An antibody Fv against a helical face of Desulfoluna hemerythrin

The binder covers a helical surface of Desulfoluna hemerythrin where exposed methionines and leucines lie among acidic side chains, with lysines at the edges. All structures and outcomes here come from computation, and none from experiment.

Target: MTEPLVWTEAISVNIPEIDEQHQALFAIINDIIKVHEEQGGPGEILMRIGQLMDYSDRHFLTEEKLMIRHKFPRFVEHNKAHMAYMEQVDLFISDYKTNKQGLIHDMLEFLTHWWREHVSRSDPAYARHIHSD

Starting Fv, with each chain numbered sequentially: VH: EVQLQESGPSLVKPSQTLSLTCSVTGDSLAVRGVSWIRKFPGNKLEYMGYIKYLGDTYYHPSLKSRISITRDTSKNQHYLQLSSVTTEDTATYYCANRNGDYWGEGTLVTVSA VL: DIVLTQSPATLSVTPGDSVSLSCRASQSVFVVLHWYQQKSHESPRLLIKYNKFLASGIPSRFSGSGSGTDFTLSINSVETEDFGMYFCQQVFIDPLTFGGGTKLEIK

The predicted pose of the binder on its target:
Amino acid sequence: MTEPLVWTEAISVNIPEIDEQHQALFAIINDIIKVHEEQGGPGEILMRIGQLMDYSDRHFLTEEKLMIRHKFPRFVEHNKAHMAYMEQVDLFISDYKTNKQGLIHDMLEFLTHWWREHVSRSDPAYARHIHSD
Amino acid sequence: EVQLQESGPSLVKPSQTLSLTCSVTGDSLAVRGVSWIRKFPGNKLEYMGYIKYLGDTYYHPSLKSRISITRDTSKNQHYLQLSSVTTEDTATYYCANRNGDYWGEGTLVTVSA
Amino acid sequence: DIVLTQSPATLSVTPGDSVSLSCRASQSVFVVLHWYQQKSHESPRLLIKYNKFLASGIPSRFSGSGSGTDFTLSINSVETEDFGMYFCQQVFIDPLTFGGGTKLEIK
Repeated sequence: MTEPLVWTEAISVNIPEIDEQHQALFAIINDIIKVHEEQGGPGEILMRIGQLMDYSDRHFLTEEKLMIRHKFPRFVEHNKAHMAYMEQVDLFISDYKTNKQGLIHDMLEFLTHWWREHVSRSDPAYARHIHSD
Repeated sequence: EVQLQESGPSLVKPSQTLSLTCSVTGDSLAVRGVSWIRKFPGNKLEYMGYIKYLGDTYYHPSLKSRISITRDTSKNQHYLQLSSVTTEDTATYYCANRNGDYWGEGTLVTVSA
Repeated sequence: DIVLTQSPATLSVTPGDSVSLSCRASQSVFVVLHWYQQKSHESPRLLIKYNKFLASGIPSRFSGSGSGTDFTLSINSVETEDFGMYFCQQVFIDPLTFGGGTKLEIK
């Protein structure tokens, strides 16, 4: 069973809008985990993955605008990680639609691992840059 | 504000290659990939294909032998090429972002001798 | 290919009427269906994603219902700005396909 994401102050980046968006993303992913554990059908899963993709896109845009505004030197690397995430989730969606049902667990493990790493390790780099001026 | 704009010739002769450009201006980060859609006379819409930001493409199977979708990320431009056109390729061509939130104005391309 | 059949082809109404536009899929697309509006001389405009979610800026008089093979776009109290074409699009199985459209016109 995939463990839910937990947001704590330890992973705060001290940017209120970003911290709020991280908590919202965790909540969306945790809802997908719950629906899957409750044996929700493909329509319920695909709808929630669609919501996740929409919110991820808006969140990444917010981060990328901040990085550009503050001239974060590793912006290109960070942007590529965002795009790679989006393309990997698209691959999971495509495979899920073709009845590869074992893939939902793999997708949830990917989502929880990627977001834990991104929030705790990748995002602080640009946040420290913004705070240091 | 994101703006997408198609450009290219309005008249193409049969057997030639149709080449269109989609220019993305304004808040261009909001466009992560571009789809090409065409609307035939009679209001029939066809999803032709797309290109993702990292370069992966998908093409409609009926077009796969003669379509190419490419991009130049430094110019915020995406390109459609459709080879060996016939009068059946006469349509209004649109580019749009993948999610369908932003569409270009469309450009009418007539294929006629 | 999944065929989407929209009915009626034309729907003539008076502003203030409430209407329903039908989209039927040749096989189940679950809830993975979008709705677009296209007014004369304009580009398509996304109205509803995944049958349920209003796109940004779309008024609440629009709503989607149904699942599987039978979908309905409802417009509660049609306004003069709502006249035009309406298309459903399935985004479940490649190739992605559109319905033939319903024209909503003034009576």

Residues labelled heavy or light belong to the binder. Each step is compared with the working design, the best one so far.

1. Light p.Phe53Ser replaces a CDR-L2 ring that rests on target Met47 and Gln51. Scored against the target, the variant shows no real change in predicted affinity and is not kept. Serine only grazes Gln51, so the ring's packing seems dispensable.

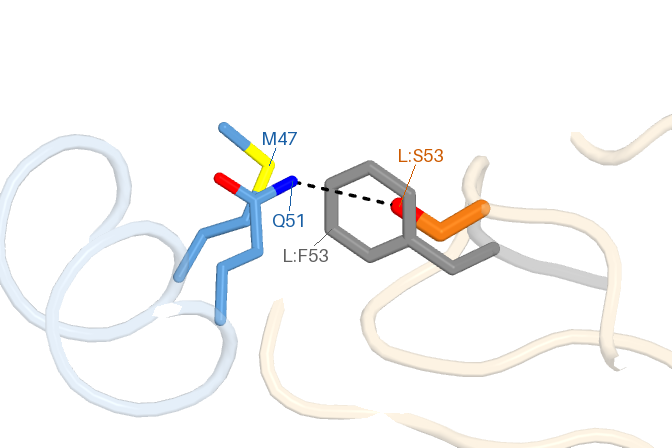
Light p.Phe53Ser beside target Met47 and Gln51, with the old side chain gray, the new one orange and target residues blue. Here and below, any dashes link polar atoms that lie close in one sampled model; some don't hold up in repeat predictions, and the text doesn't count them.

2. Heavy p.Lys52Arg alters a CDR-H2 lysine that lies against target Glu87 and forms a salt bridge with target Asp90. With this replacement, the complex is expected to be far less stable, and lysine stays. The variant yields no reliable pose, so its contacts are unknown. Since the charge is preserved, the bulkier guanidinium group may be the difficulty.

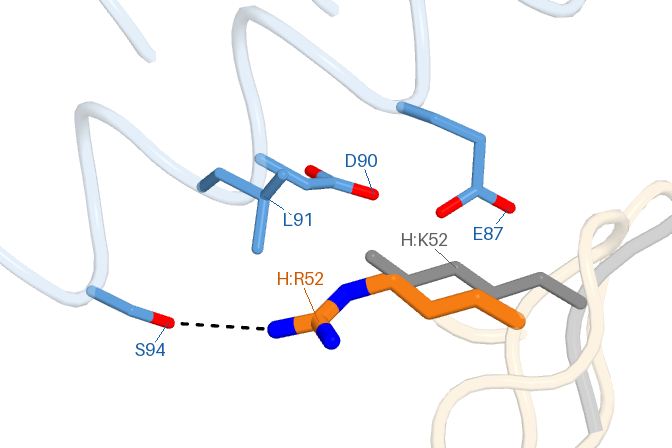
Heavy p.Lys52Arg with target Glu87, Asp90, Leu91 and Ser94.

3. Heavy p.Gly33Trp puts a large ring at a CDR-H1 position with no consistent target contact. The prediction flags an affinity gain, and this becomes the working design. Tryptophan packs against target Asp90, probably filling space that glycine leaves empty. Heavy Tyr53 gains packing with target Met53 and a backbone hydrogen bond with target Glu87, while heavy Leu54 loses its own such bond. Heavy Lys52 adds a salt bridge to Glu87, and heavy Arg98 gives up its bridge to Asp90.

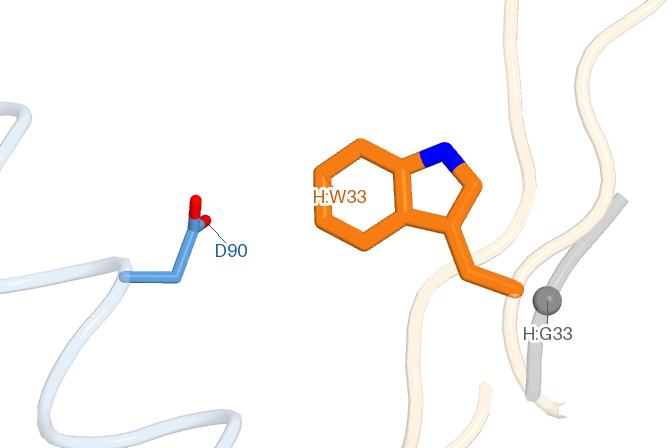
Heavy p.Gly33Trp with target Asp90.

4. Heavy p.Tyr53Asp replaces the CDR-H2 ring that lies on target Met53, Met83 and Met86 and has the backbone bond with target Glu87. This variant is predicted to bind far worse and is dropped. Aspartate retains Met83 and the backbone bond, but heavy Trp33 loses its packing on target Asp90 and heavy Lys52 loses its salt bridges. A short carboxylate probably suits neither the methionines nor the acids around them.

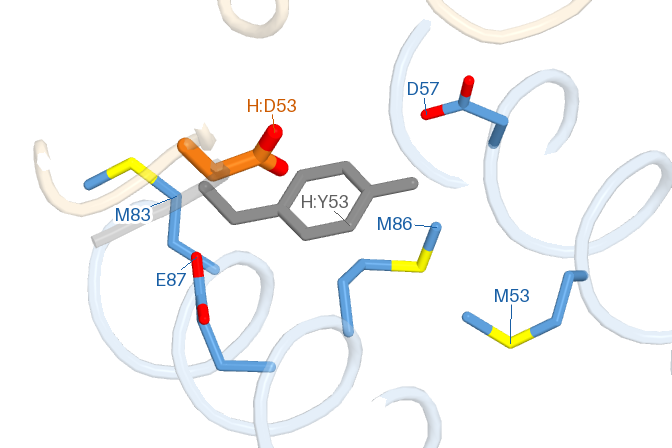
Heavy p.Tyr53Asp with target Met53, Asp57, Met83, Met86 and Glu87.

5. Heavy p.Asn99Ser shortens a CDR-H3 residue that hydrogen-bonds to target Asp54. Computed affinity comes out about the same, and asparagine stays. Serine hardly reaches Asp54, which suggests that this exposed bond adds little.

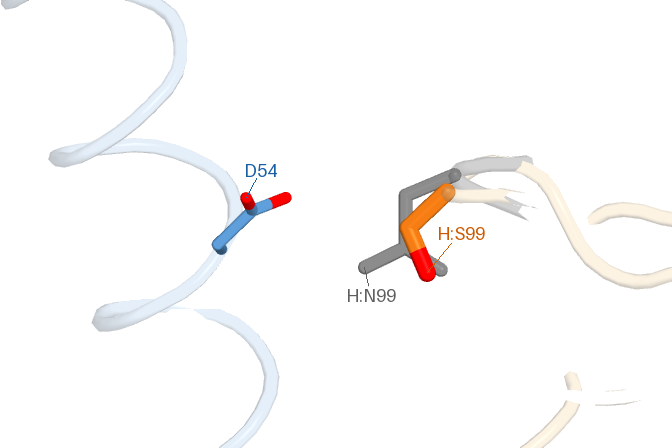
Heavy p.Asn99Ser with target Asp54.

6. Heavy p.Tyr53Leu puts an aliphatic side chain in place of the ring on target Met53, Met83 and Met86. The modelled complex is far less stable, so tyrosine remains. Leucine packs on target Met83, Met86 and Glu87 and keeps the backbone bond, but misses Met53. Nearby, heavy Arg98 regains its bridge to target Asp90 and heavy Lys52 loses its bridge to Glu87. Hydrophobicity alone appears insufficient, perhaps because the site needs a long, flat ring.

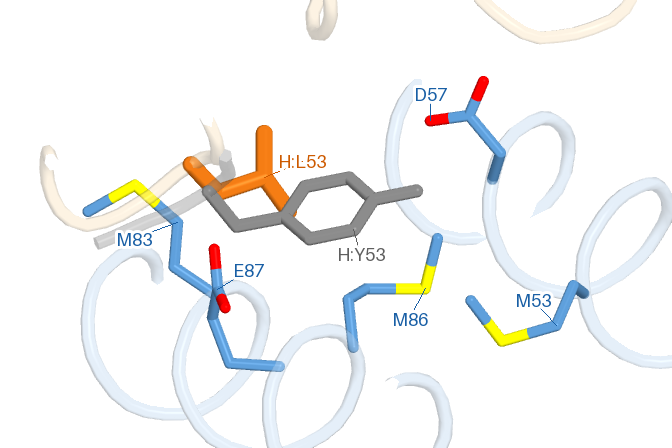
Heavy p.Tyr53Leu with target Met53, Asp57, Met83, Met86 and Glu87.

7. Heavy p.Asp56Ser changes a CDR-H2 carboxylate that sits close to the like charge of target Glu87. The model flags a gain in affinity, and the replacement joins the working design. Serine just brushes Glu87, and relief of repulsion is the likely benefit. Heavy Tyr53 leaves target Met53, packs on Glu87 and hydrogen-bonds to target Asp57. The gain comes despite lost salt bridges from heavy Arg32 to Asp57 and from heavy Lys52 to Glu87.

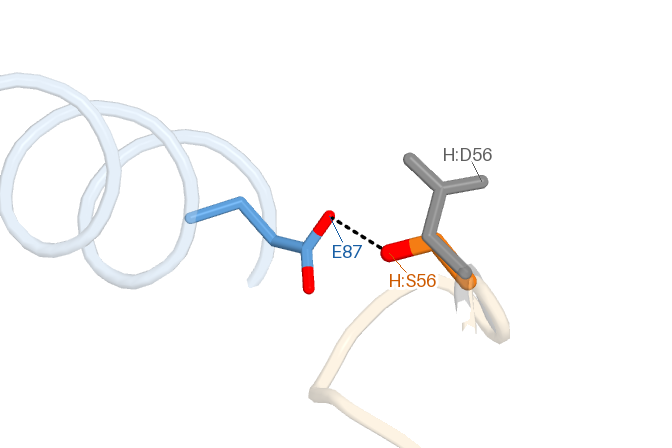
Heavy p.Asp56Ser with target Glu87.

8. Light p.Asp94Val removes a charge from CDR-L3, at a position without steady contact. The variant is predicted to bind about as well and is not kept. Valine does not engage the target either, which probably explains the indifference.

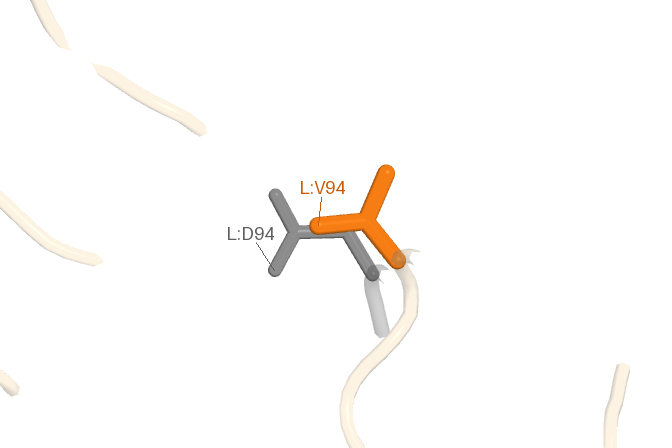
Light p.Asp94Val, with no target residue near enough to draw.

9. Heavy p.Asn99Ser returns on the current working design, where asparagine both packs against and hydrogen-bonds to target Asp54. Predicted affinity is again essentially unchanged, and asparagine stays. Serine makes only a glancing contact, while heavy Arg32 recovers its bridge to target Asp57. The asparagine looks optional in both backgrounds.

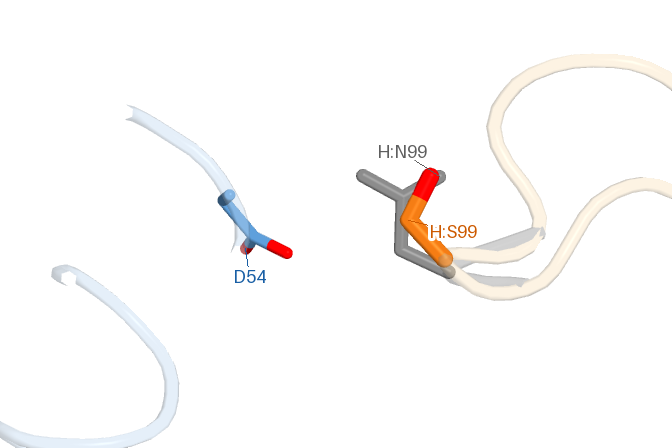
Heavy p.Asn99Ser with target Asp54.

10. Heavy p.Asp101Ala neutralizes a CDR-H3 residue with no lasting target contact. The complex is expected to be about as stable as before, and aspartate is retained. Alanine also stays clear of the target, and heavy Leu29 slips off target Ile68. Unlike heavy Asp56, this acid has no close target carboxylate, so there may be little repulsion to relieve.

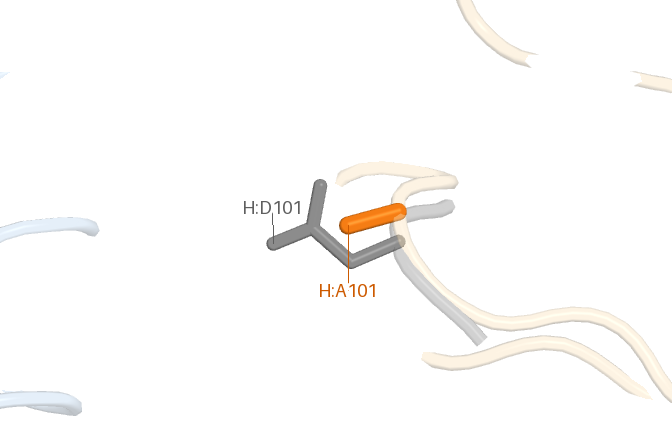
Heavy p.Asp101Ala, with no target residue near enough to draw.

11. Heavy p.Tyr53Ala removes the ring that now packs on target Asp57, Met83, Met86 and Glu87, with hydrogen bonds to both acids. The prediction flags an affinity loss, and the variant is set aside. Alanine holds only Met83, and heavy Arg32 takes over from heavy Arg98 in bridging to Asp57. The lost packing and bonds plausibly account for the cost.

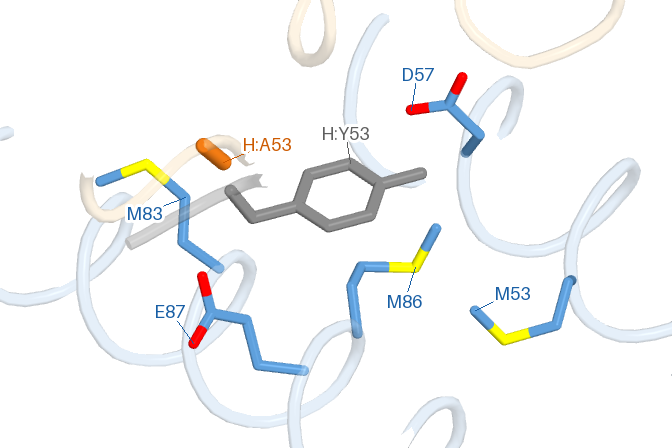
Heavy p.Tyr53Ala with target Met53, Asp57, Met83, Met86 and Glu87.

12. Heavy p.Tyr53Ile places a beta-branched residue at the same site, where tyrosine spans target Asp57 to Glu87. This variant is predicted to bind far worse and is dropped. Isoleucine packs on target Met83 and Met86 but makes neither hydrogen bond, and heavy Arg98 again loses Asp57. It costs more than alanine despite touching more, so ill-fitting branched bulk may be worse here than a gap.

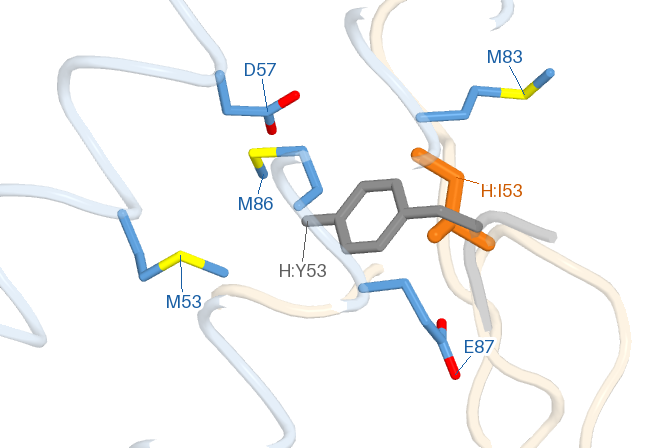
Heavy p.Tyr53Ile with target Met53, Asp57, Met83, Met86 and Glu87.

13. Light p.Val29Asp introduces a charge at a CDR-L1 position that makes no steady contact. Against the target, the variant shows a gain in predicted affinity and becomes the working design. Aspartate makes no steady contact either, but light Phe30 moves from target Gly43 onto Leu46 and Tyr96, and light Val32 picks up target Met47. Heavy Leu29 loses its packing on target Glu64 and Ile68. The benefit may come from a reseated loop, though the contacts do not establish this.

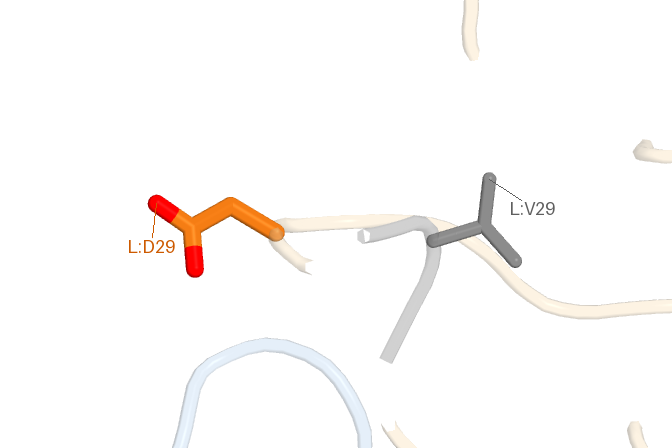
Light p.Val29Asp, with the old binder overlaid on the new pose and no target residue near enough to draw.

14. Light p.Asp94Lys reverses the charge of a CDR-L3 residue that now grazes target Lys97. The modelled complex is about as stable as before, and aspartate stays. Lysine hydrogen-bonds to target Ser94, and some packing shifts elsewhere. With acidic, nonpolar and basic residues performing alike, this position seems peripheral.

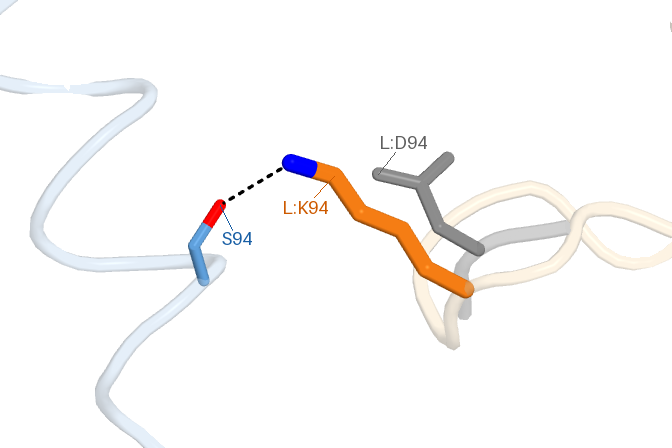
Light p.Asp94Lys with target Ser94.

The best design carries heavy p.Gly33Trp + heavy p.Asp56Ser + light p.Val29Asp. It is predicted to bind far better than the starting Fv, with a confidently modelled interface.

Final sequence: VH: EVQLQESGPSLVKPSQTLSLTCSVTGDSLAVRWVSWIRKFPGNKLEYMGYIKYLGSTYYHPSLKSRISITRDTSKNQHYLQLSSVTTEDTATYYCANRNGDYWGEGTLVTVSA VL: DIVLTQSPATLSVTPGDSVSLSCRASQSDFVVLHWYQQKSHESPRLLIKYNKFLASGIPSRFSGSGSGTDFTLSINSVETEDFGMYFCQQVFIDPLTFGGGTKLEIK

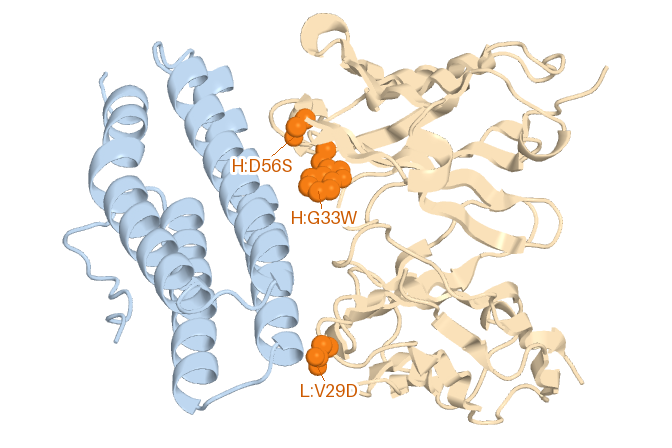
The whole final complex, with the target pale blue, the binder pale orange and side chains that differ from the start as orange spheres.

The predictions favor an interface built around heavy Tyr53, with its ring on target Met83 and Met86 and hydrogen bonds to target Asp57 and Glu87. Beside target Asp90 they favor lysine at heavy 52 and a large ring at heavy 33, and near Glu87 a small neutral residue at heavy 56. Aspartate is preferred to valine at light 29, possibly for how it seats light Phe30 on target Leu46 and Tyr96.

In the final model, heavy Arg32, heavy Arg98 and light Lys49 pair with target acids, while light Tyr50 and Phe92 cover the patch around target Leu46 and Met47, though none of these binder positions is tested by replacement. Light 53 and 94 and heavy 99 and 101 tolerate the replacements tried. The predictions argue against arginine at heavy 52, a carboxylate at heavy 56, and small, acidic or branched aliphatic residues at heavy 53.